The target is the UPF0102 protein GXZ86_02520 from Eubacteriales.

Target sequence: MKKSYEKGLQGEQIAAQYLEAIGYKILKTRYRIIGGEIDLIVKDGDVTCFVEVKYRPDARLGDALDAITEKKLARIAYAKKVWLQEHPATKTRTDIVEITRAGVRLLKGE

Starting nanobody, numbered sequentially along its chain: QVQLVETGGGLVQPGGSLRLSCTASGFTFENYVMTWYRQAPGKQRELVAVILPIGIPINYTDSVRGRFTISRDNTKNMVYLQMNSLKPEDTAVYYCNVAMKNSWGQGTQVTVSS

In silico complex, binder last:
């Protein structure tokens, strides 16, 4: 319980720190609204990126990603809609940041 | 207050080696991603290598891959950069940095010249 919660929080913090270190601008961490959630919202230049973090310290880099459930996808889509109503953007992307013992993999959507 | 002190720079011939050290204080070092950057004359600061809190090095820039090794000692609040097979294009001021603290040290000069 504590271990799982600490890993989740640690993973999101590490991902934000990593993305900032490689040149992204962090706009929001742990965006939570009724009916929706996004782990990180960042800027890659003029592109607004909605980021899902997978923190898997026991997995190898390149192992198959667990599928994001349809329920989770719907919650993400709703949170994106709400964010964009408040913060209009012309270019958006949804990314996955996977953190394992082997390193970090950034999977850019398009 | 966050403090980062880089040491270990110097003048070295091509093919030589240097080990840079960074002493960190003023934050819970073991919880943070640490990075090395470098800035050559007339160029923008560029990322060299990133190391996770758990000691896993990642994201070496291509020009240093296989030659440089980032490491850390969380018991001493230290980050290191072992630089082997140095080339003239590695000449720069090297900085360590802690992510999301907007804090930089003075850097340490590395000069690779025949």
């Amino acid at each position: 319980m504590k271990k799982s919660y600490e890993k989740g929080l640690q993973g999101e913090q590490i991902a934000a720190q990593y993305l900032e270190a490689i040149g992204y601008k962090i706009l929001k961490t742990r965006y939570r609204i009724i009916g929706g959630e996004i782990d990180l919202i960042v800027k890659d230049g003029d592109v607004t990126c909605f980021v899902e973090v997978k923190y898997r310290p026991d997995a190898r880099l390149g192992d198959a990603l667990d599928a994001i459930t349809e329920k989770k996808l719907a919650r993400i889509a709703y949170a994106k809609k709400v964010w964009l109503q408040e913060h209009p953007a012309t270019k958006t992307r949804t990314d996955i940041v996977e953190i394992t013992r082997a390193g970090v993999r950034l999977l850019k959507g398009e | 207050q966050v403090q980062l002190v880089e040491t270990g720079g110097g003048l070295v011939q091509p093919g030589g080696s240097l080990r840079l050290s960074c002493t960190a204080s003023g934050f819970t070092f073991e919880n943070y991603v640490m990075t090395w950057y470098r800035q050559a004359p007339g160029k923008q600061r560029e990322l060299v290598a990133v190391i996770l809190p758990i000691g896993i090095p990642i994201n070496y820039t291509d020009s240093v891959r296989g030659r440089f090794t980032i490491s850390r000692d969380n018991t001493k609040n230290m980050v290191y950069l072992q630089m082997n097979s140095l080339k003239p294009e590695d000449t720069a001021v090297y900085y360590c940095n802690v992510a999301m603290k907007n804090s930089w040290g003075q850097g340490t000069q590395v000069t690779v010249s025949s």

All structures here, and all verdicts on whether a replacement helps, hurts or leaves binding alone, are computed rather than measured.

What happens when the binder takes the replacement P53A in CDR2? Predicted affinity falls sharply. In the starting design, P53 rests against I14 on a target helix, and with alanine the model cannot place the binder with confidence. Proline supplies both a nonpolar ring and a constraint on the backbone, so the loss could reflect poorer packing, a looser loop or both.

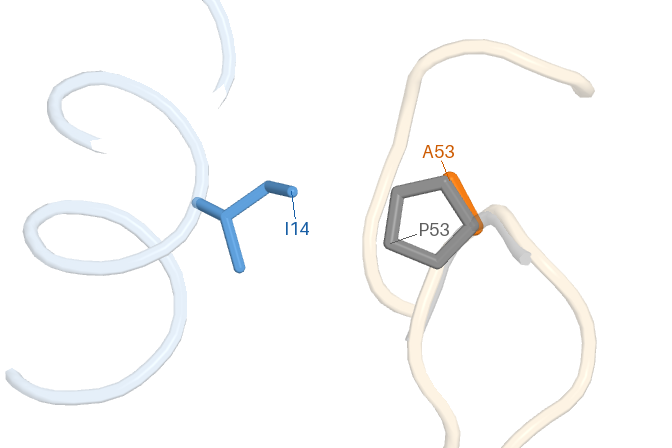
P53A is laid onto the earlier design's pose beside target I14, with the old side chain in gray, the new one in orange and the target in blue. The close-ups each come from a single predicted structure, whose polar contacts are dashed; a bond that most other predictions lack is treated as absent in the text.

How does M100N, in CDR3, compare with the starting design? It is predicted to bind worse. The binder's M100 lies across A16, Q17 and E20 of the target helix, and its backbone forms a hydrogen bond to E20. The variant has no reliable binding arrangement. Asparagine keeps the same backbone groups, but its short, polar side chain probably cannot cover the surface that a flexible methionine does.

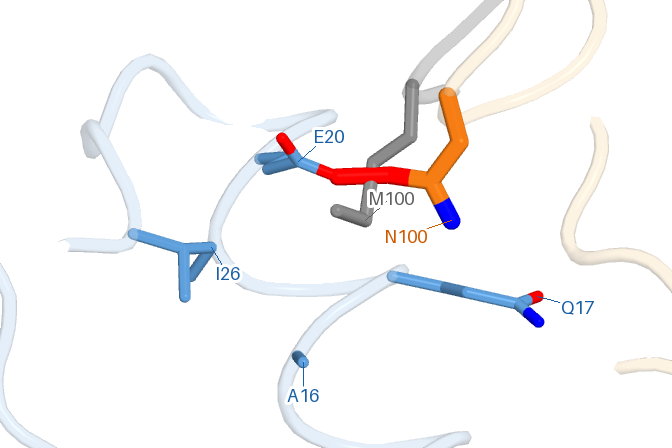
M100N is shown with target A16, Q17, E20 and I26.

What does a small polar residue do in CDR2, as in P53S? The replacement is predicted to be strongly deleterious. Proline's contact with target I14 gives way to an uncertain complex, as it did with alanine. Serine also lacks the ring, and its hydroxyl has little to offer an isoleucine side chain.

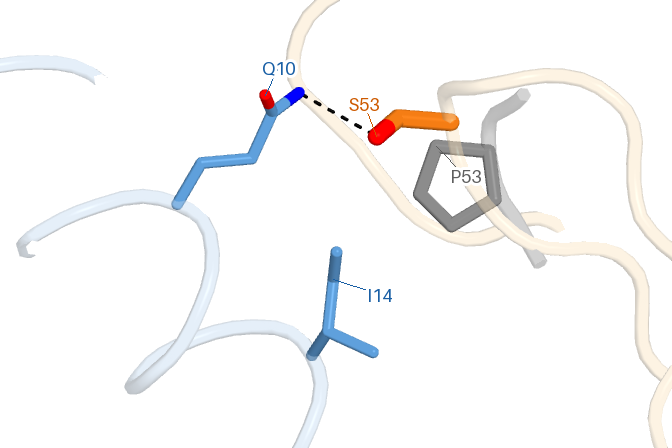
P53S appears alongside target Q10 and I14.

Does V33T, in CDR1, make a difference? Yes, it brings a large predicted loss. The binder's V33 touches target I14 and Q17 and makes a backbone hydrogen bond to Q17, whereas the threonine variant finds no convincing position. The two side chains are nearly the same shape, with a hydroxyl standing in for a methyl group, which suggests that polarity is the problem.

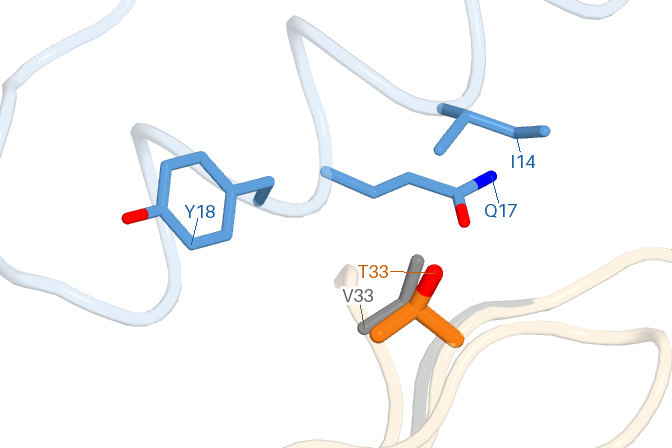
V33T is overlaid on the earlier design's pose, near target I14, Q17 and Y18.

What comes of removing a methyl group from CDR3 with A99G? By the model, this design is less likely to bind. The binder's A99 sits against target Q17, and with glycine the placement becomes doubtful. Glycine has no side chain to make that contact, and it may also make the loop more flexible.

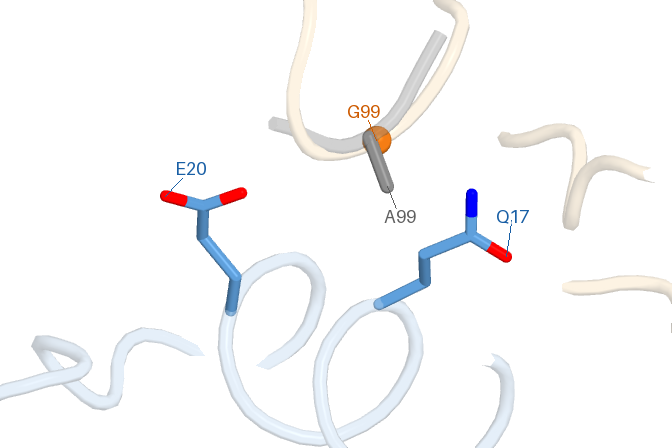
A99G is drawn with target Q17 and E20.

How do P53N, I56L and A99R fare together? The combination is predicted to bind much worse. The original binder residues meet target I14, R101 and Q17, respectively, and the variant yields no dependable contacts to compare. Positions 53 and 99 have each been sensitive on their own, but this trial cannot divide the loss among the three replacements.

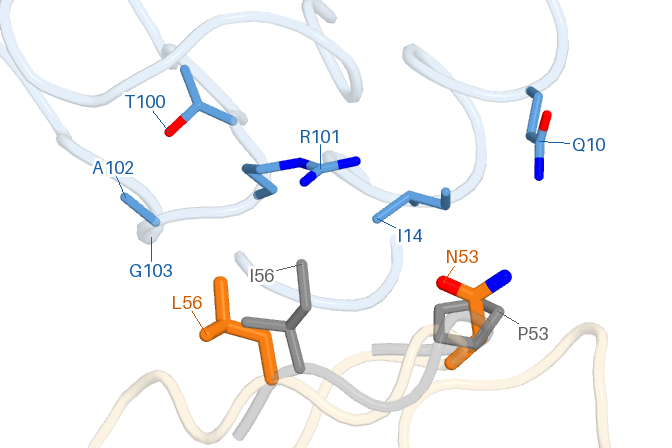
I56L and P53N are shown with target Q10, I14 and the stretch from T100 to G103.

What about one replacement in each CDR, with V33L, N59F and M100Q? Predicted affinity falls, and the model does not settle on a complex. In the starting design, V33 and M100 lie along the target helix, while N59 both touches target Y18 and hydrogen bonds to it. Phenylalanine's side chain cannot make that bond, leucine needs more room than valine, and glutamine is more polar than methionine. Any of these could contribute.

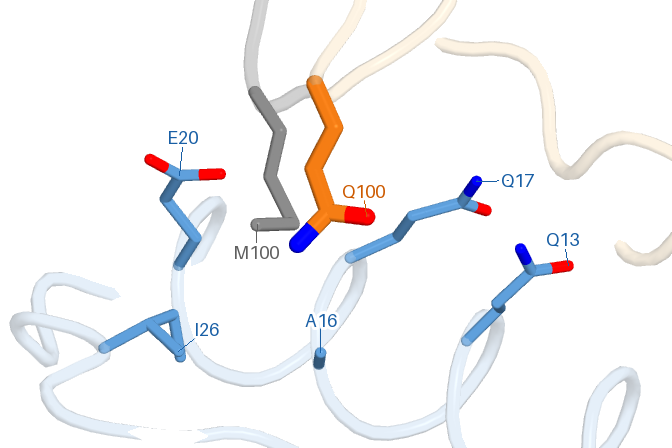
M100Q is pictured among target Q13, A16, Q17, E20 and I26.

How does the binder respond to a positive charge in CDR2, from I58K? The replacement is predicted to be neutral, so the starting design remains the best so far. I58 contacts target Y18, G103 and V104, and lysine keeps Y18 and V104 while losing G103. Its long hydrocarbon stem can plausibly do much of the packing that isoleucine did.

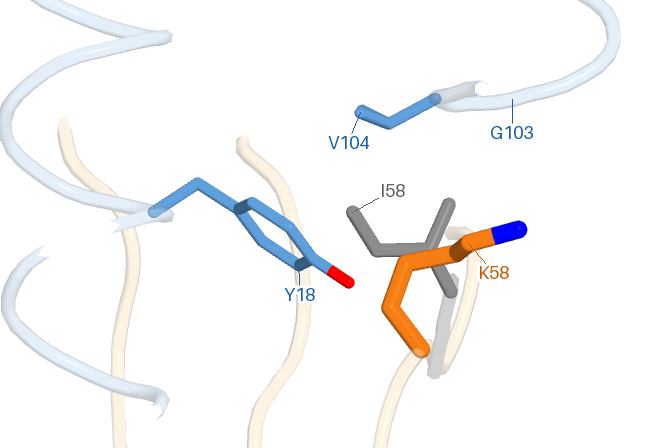
I58K is shown next to target Y18, G103 and V104.

And what of L52Q, in the same loop? This design is far less likely to bind, by the model. The binder's L52 leans on V104 in a target strand, and no trustworthy arrangement emerges with glutamine. Leucine and valine make a natural hydrophobic pair, whereas an amide here would probably shed water without finding a hydrogen bond partner.

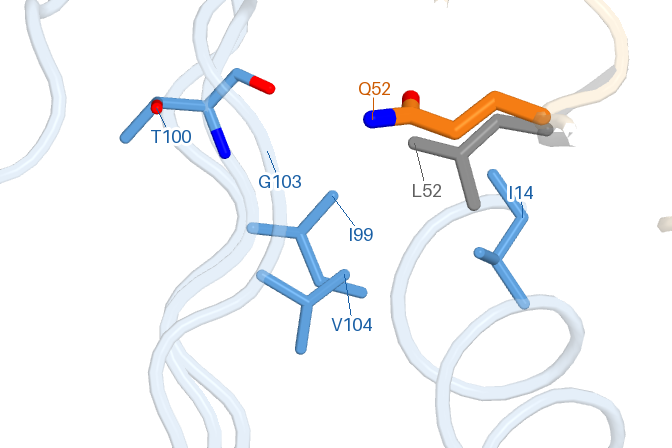
L52Q is laid onto the earlier design's pose, with target I14, I99, T100, G103 and V104.

What is the effect of N59R, further along CDR2? Predicted affinity rises, and this becomes the best design so far. Arginine keeps a hydrogen bond to target Y18, although it loses asparagine's packing against that residue. Meanwhile, the binder's V50 comes into contact with Y18. The longer side chain may preserve the polar link while letting a nonpolar neighbour settle against the tyrosine.

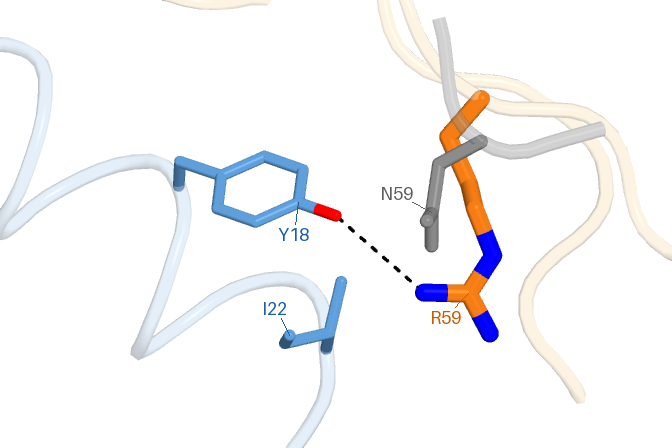
N59R appears with target Y18 and I22.

With R59 in place, what does Y32L do in CDR1? It causes a steep predicted loss. The binder's Y32 lies against target Q17, and the leucine variant cannot be positioned reliably. A flat aromatic ring may give glutamine a broad resting surface that a branched leucine cannot match.

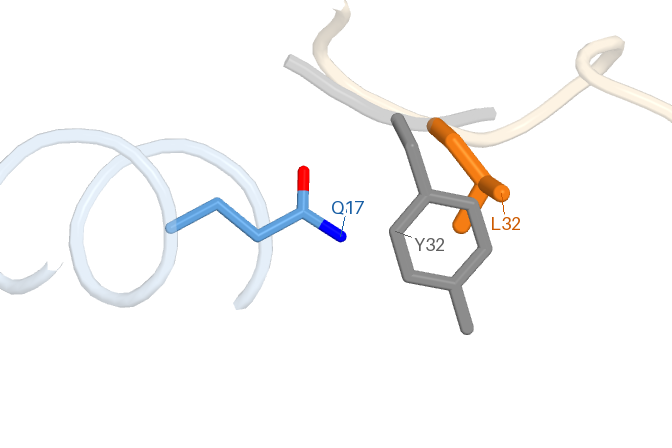
Y32L is shown beside target Q17.

How does a proline in CDR3, A99P, affect the best design so far? The variant is predicted to bind far worse. Alanine's contact with target Q17 is replaced by no clear interface. Proline restricts the backbone and removes its amide hydrogen, which could distort the stretch that presents the binder's M100 to the target helix.

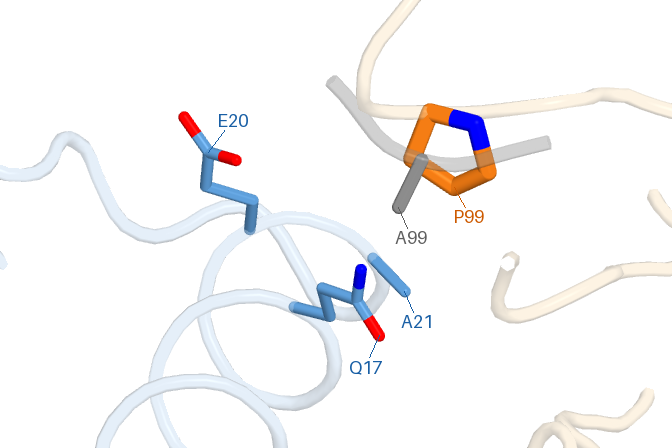
A99P is drawn near target Q17, E20 and A21.

What does threonine do in CDR2, as I58T? It is predicted to be beneficial, and it joins R59 in the best design so far. T58 retains isoleucine's contacts with target Y18 and V104, gives up G103, and adds a hydrogen bond to the backbone of V104. The binder's L52 also regains the contact with V104 seen at the start. Threonine probably suits this spot because it stays branched enough to pack while offering a hydroxyl to the target's main chain.

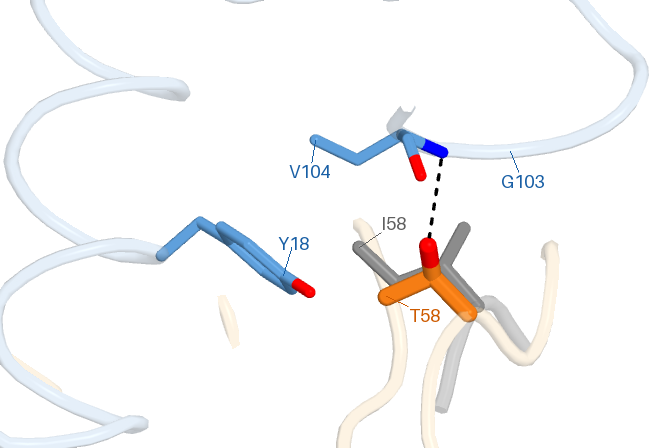
I58T is pictured with target Y18, G103 and V104.

What happens when E30S and N31I in CDR1 are combined with R59N, a return to the starting residue? The result is a predicted gain, and all three are carried forward. Binder position 30 has no consistent contact with the target before or after. N31 only grazes target Q17, whereas I31 makes a backbone hydrogen bond to it, so any effect of its side chain may be indirect. N59 keeps the hydrogen bond to target Y18 and restores packing there.

Elsewhere, the binder's V50 loses touch with target Y18, and T58 no longer rests against target V104. No single replacement can take the credit. In particular, this trial does not show that asparagine beats arginine at position 59, since the isolated comparison went the other way.

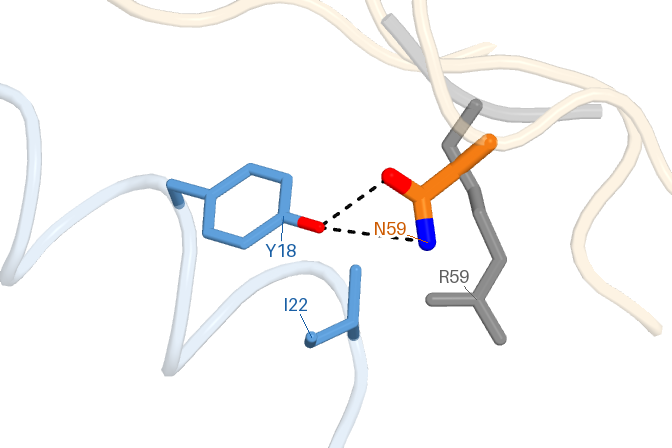
R59N is shown with target Y18 and I22.

How does this new design take to A99V in CDR3? Predicted affinity drops. Valine reaches target E20 and A21 as well as the Q17 that alanine touches, but other binder residues lose out. Y32 parts from Q17, and M100 loses both its contact with target A16 and its backbone hydrogen bond to E20. The extra bulk seems to prop the binder away from the helix, so more contact at one position can mean a poorer fit overall.

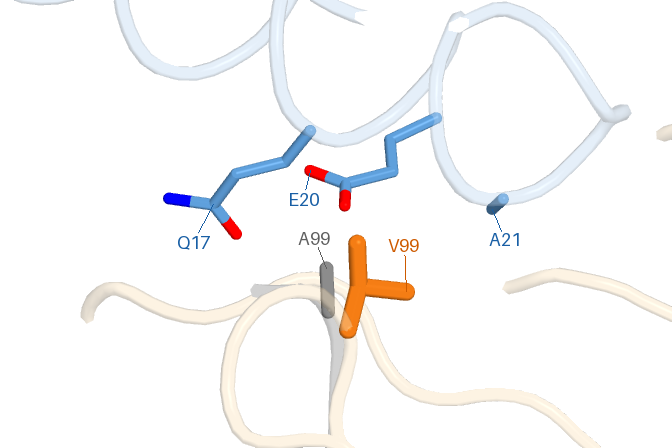
A99V appears beside target Q17, E20 and A21.

Does I31M, in CDR1, change the picture? Predicted binding is about the same, and I31 stays. Both residues make the backbone hydrogen bond to target Q17. Because that link uses the binder's main chain, it is plausibly indifferent to which of these two nonpolar side chains is attached.

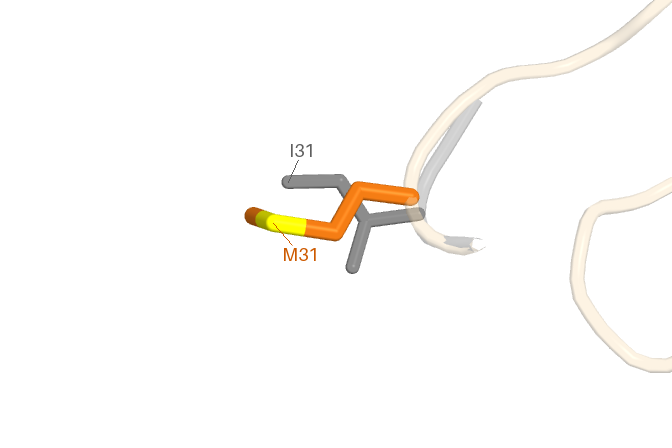
I31M is shown with no target residue close enough to be drawn.

What does leucine do in CDR3, as A99L? The model finds this design much less likely to bind. Where alanine fits against target Q17, leucine leaves the whole arrangement uncertain. Taken with the glycine, proline and valine trials, this suggests a tight space that suits a methyl group on an ordinary backbone.

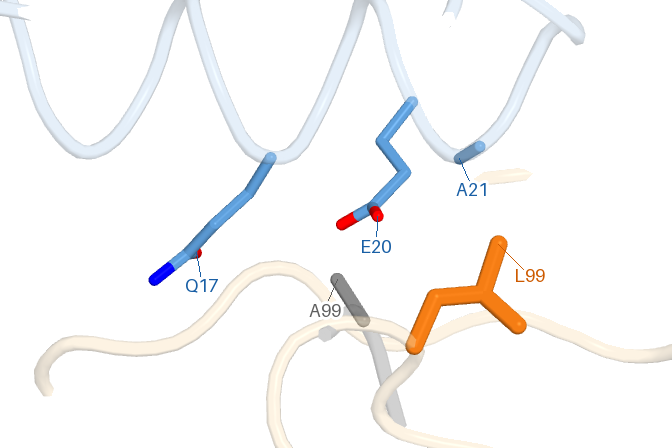
A99L is pictured with target Q17, E20 and A21.

How does I56T, in CDR2, compare with the best design so far? It is predicted to bind better and is kept. I56 simply rests against R101 in a target loop. T56 keeps that contact, adds one with target G103, and hydrogen bonds to the backbone of target T100 and R101. Nearby, the binder's L52 now reaches target Y18, and T58 again touches target V104. As at position 58, a small hydroxyl-bearing residue seems to engage the target's main chain, perhaps drawing the loop closer.

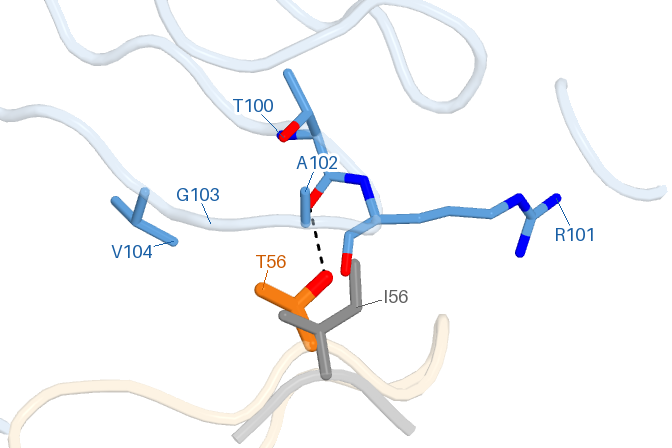
I56T is shown with target T100, R101, A102, G103 and V104.

The best design overall carries E30S, N31I, I56T and I58T, with position 59 back at its original asparagine. It is predicted to bind far better than the starting design, and its interface is modelled with confidence.

Final sequence: QVQLVETGGGLVQPGGSLRLSCTASGFTFSIYVMTWYRQAPGKQRELVAVILPIGTPTNYTDSVRGRFTISRDNTKNMVYLQMNSLKPEDTAVYYCNVAMKNSWGQGTQVTVSS

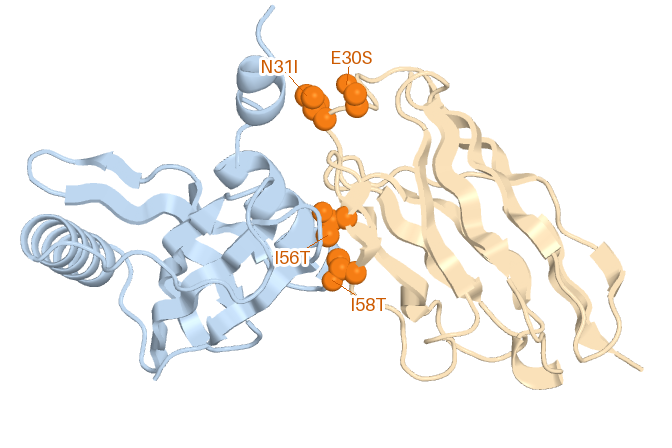
The whole final complex has the target in pale blue and the binder in pale orange, with side chains that differ from the start as orange spheres.

The predictions favor a binder that covers two neighbouring parts of this target. One is the helix from I14 to I22, where target Q17 takes backbone hydrogen bonds from binder positions 31 and 33 and is surrounded by Y32, V33, A99 and M100. The preferred side chains are an aromatic ring at 32, a small nonpolar branch at 33, alanine at 99 and a long, flexible nonpolar chain at 100. Isoleucine and methionine serve about equally at 31. Along the same helix, the binder's P53 meets I14, and framework residue Y37, which was never varied, hydrogen bonds to the backbone of A21. Position 59 appears to want a hydrogen bond partner for target Y18, either asparagine or arginine.

The other part is the target's strand and loop segment from T100 to V104. Here the predictions favor a hydrophobic leucine at binder position 52, bridging V104 and the helix, and threonines at 56 and 58, which can pack while offering hydroxyls to the target's backbone. That taste for polarity is local. The changes the model disfavors are polar replacements at binder positions 33, 52 and 100, loss of the ring at 32 or 53, and either shrinking or enlarging A99.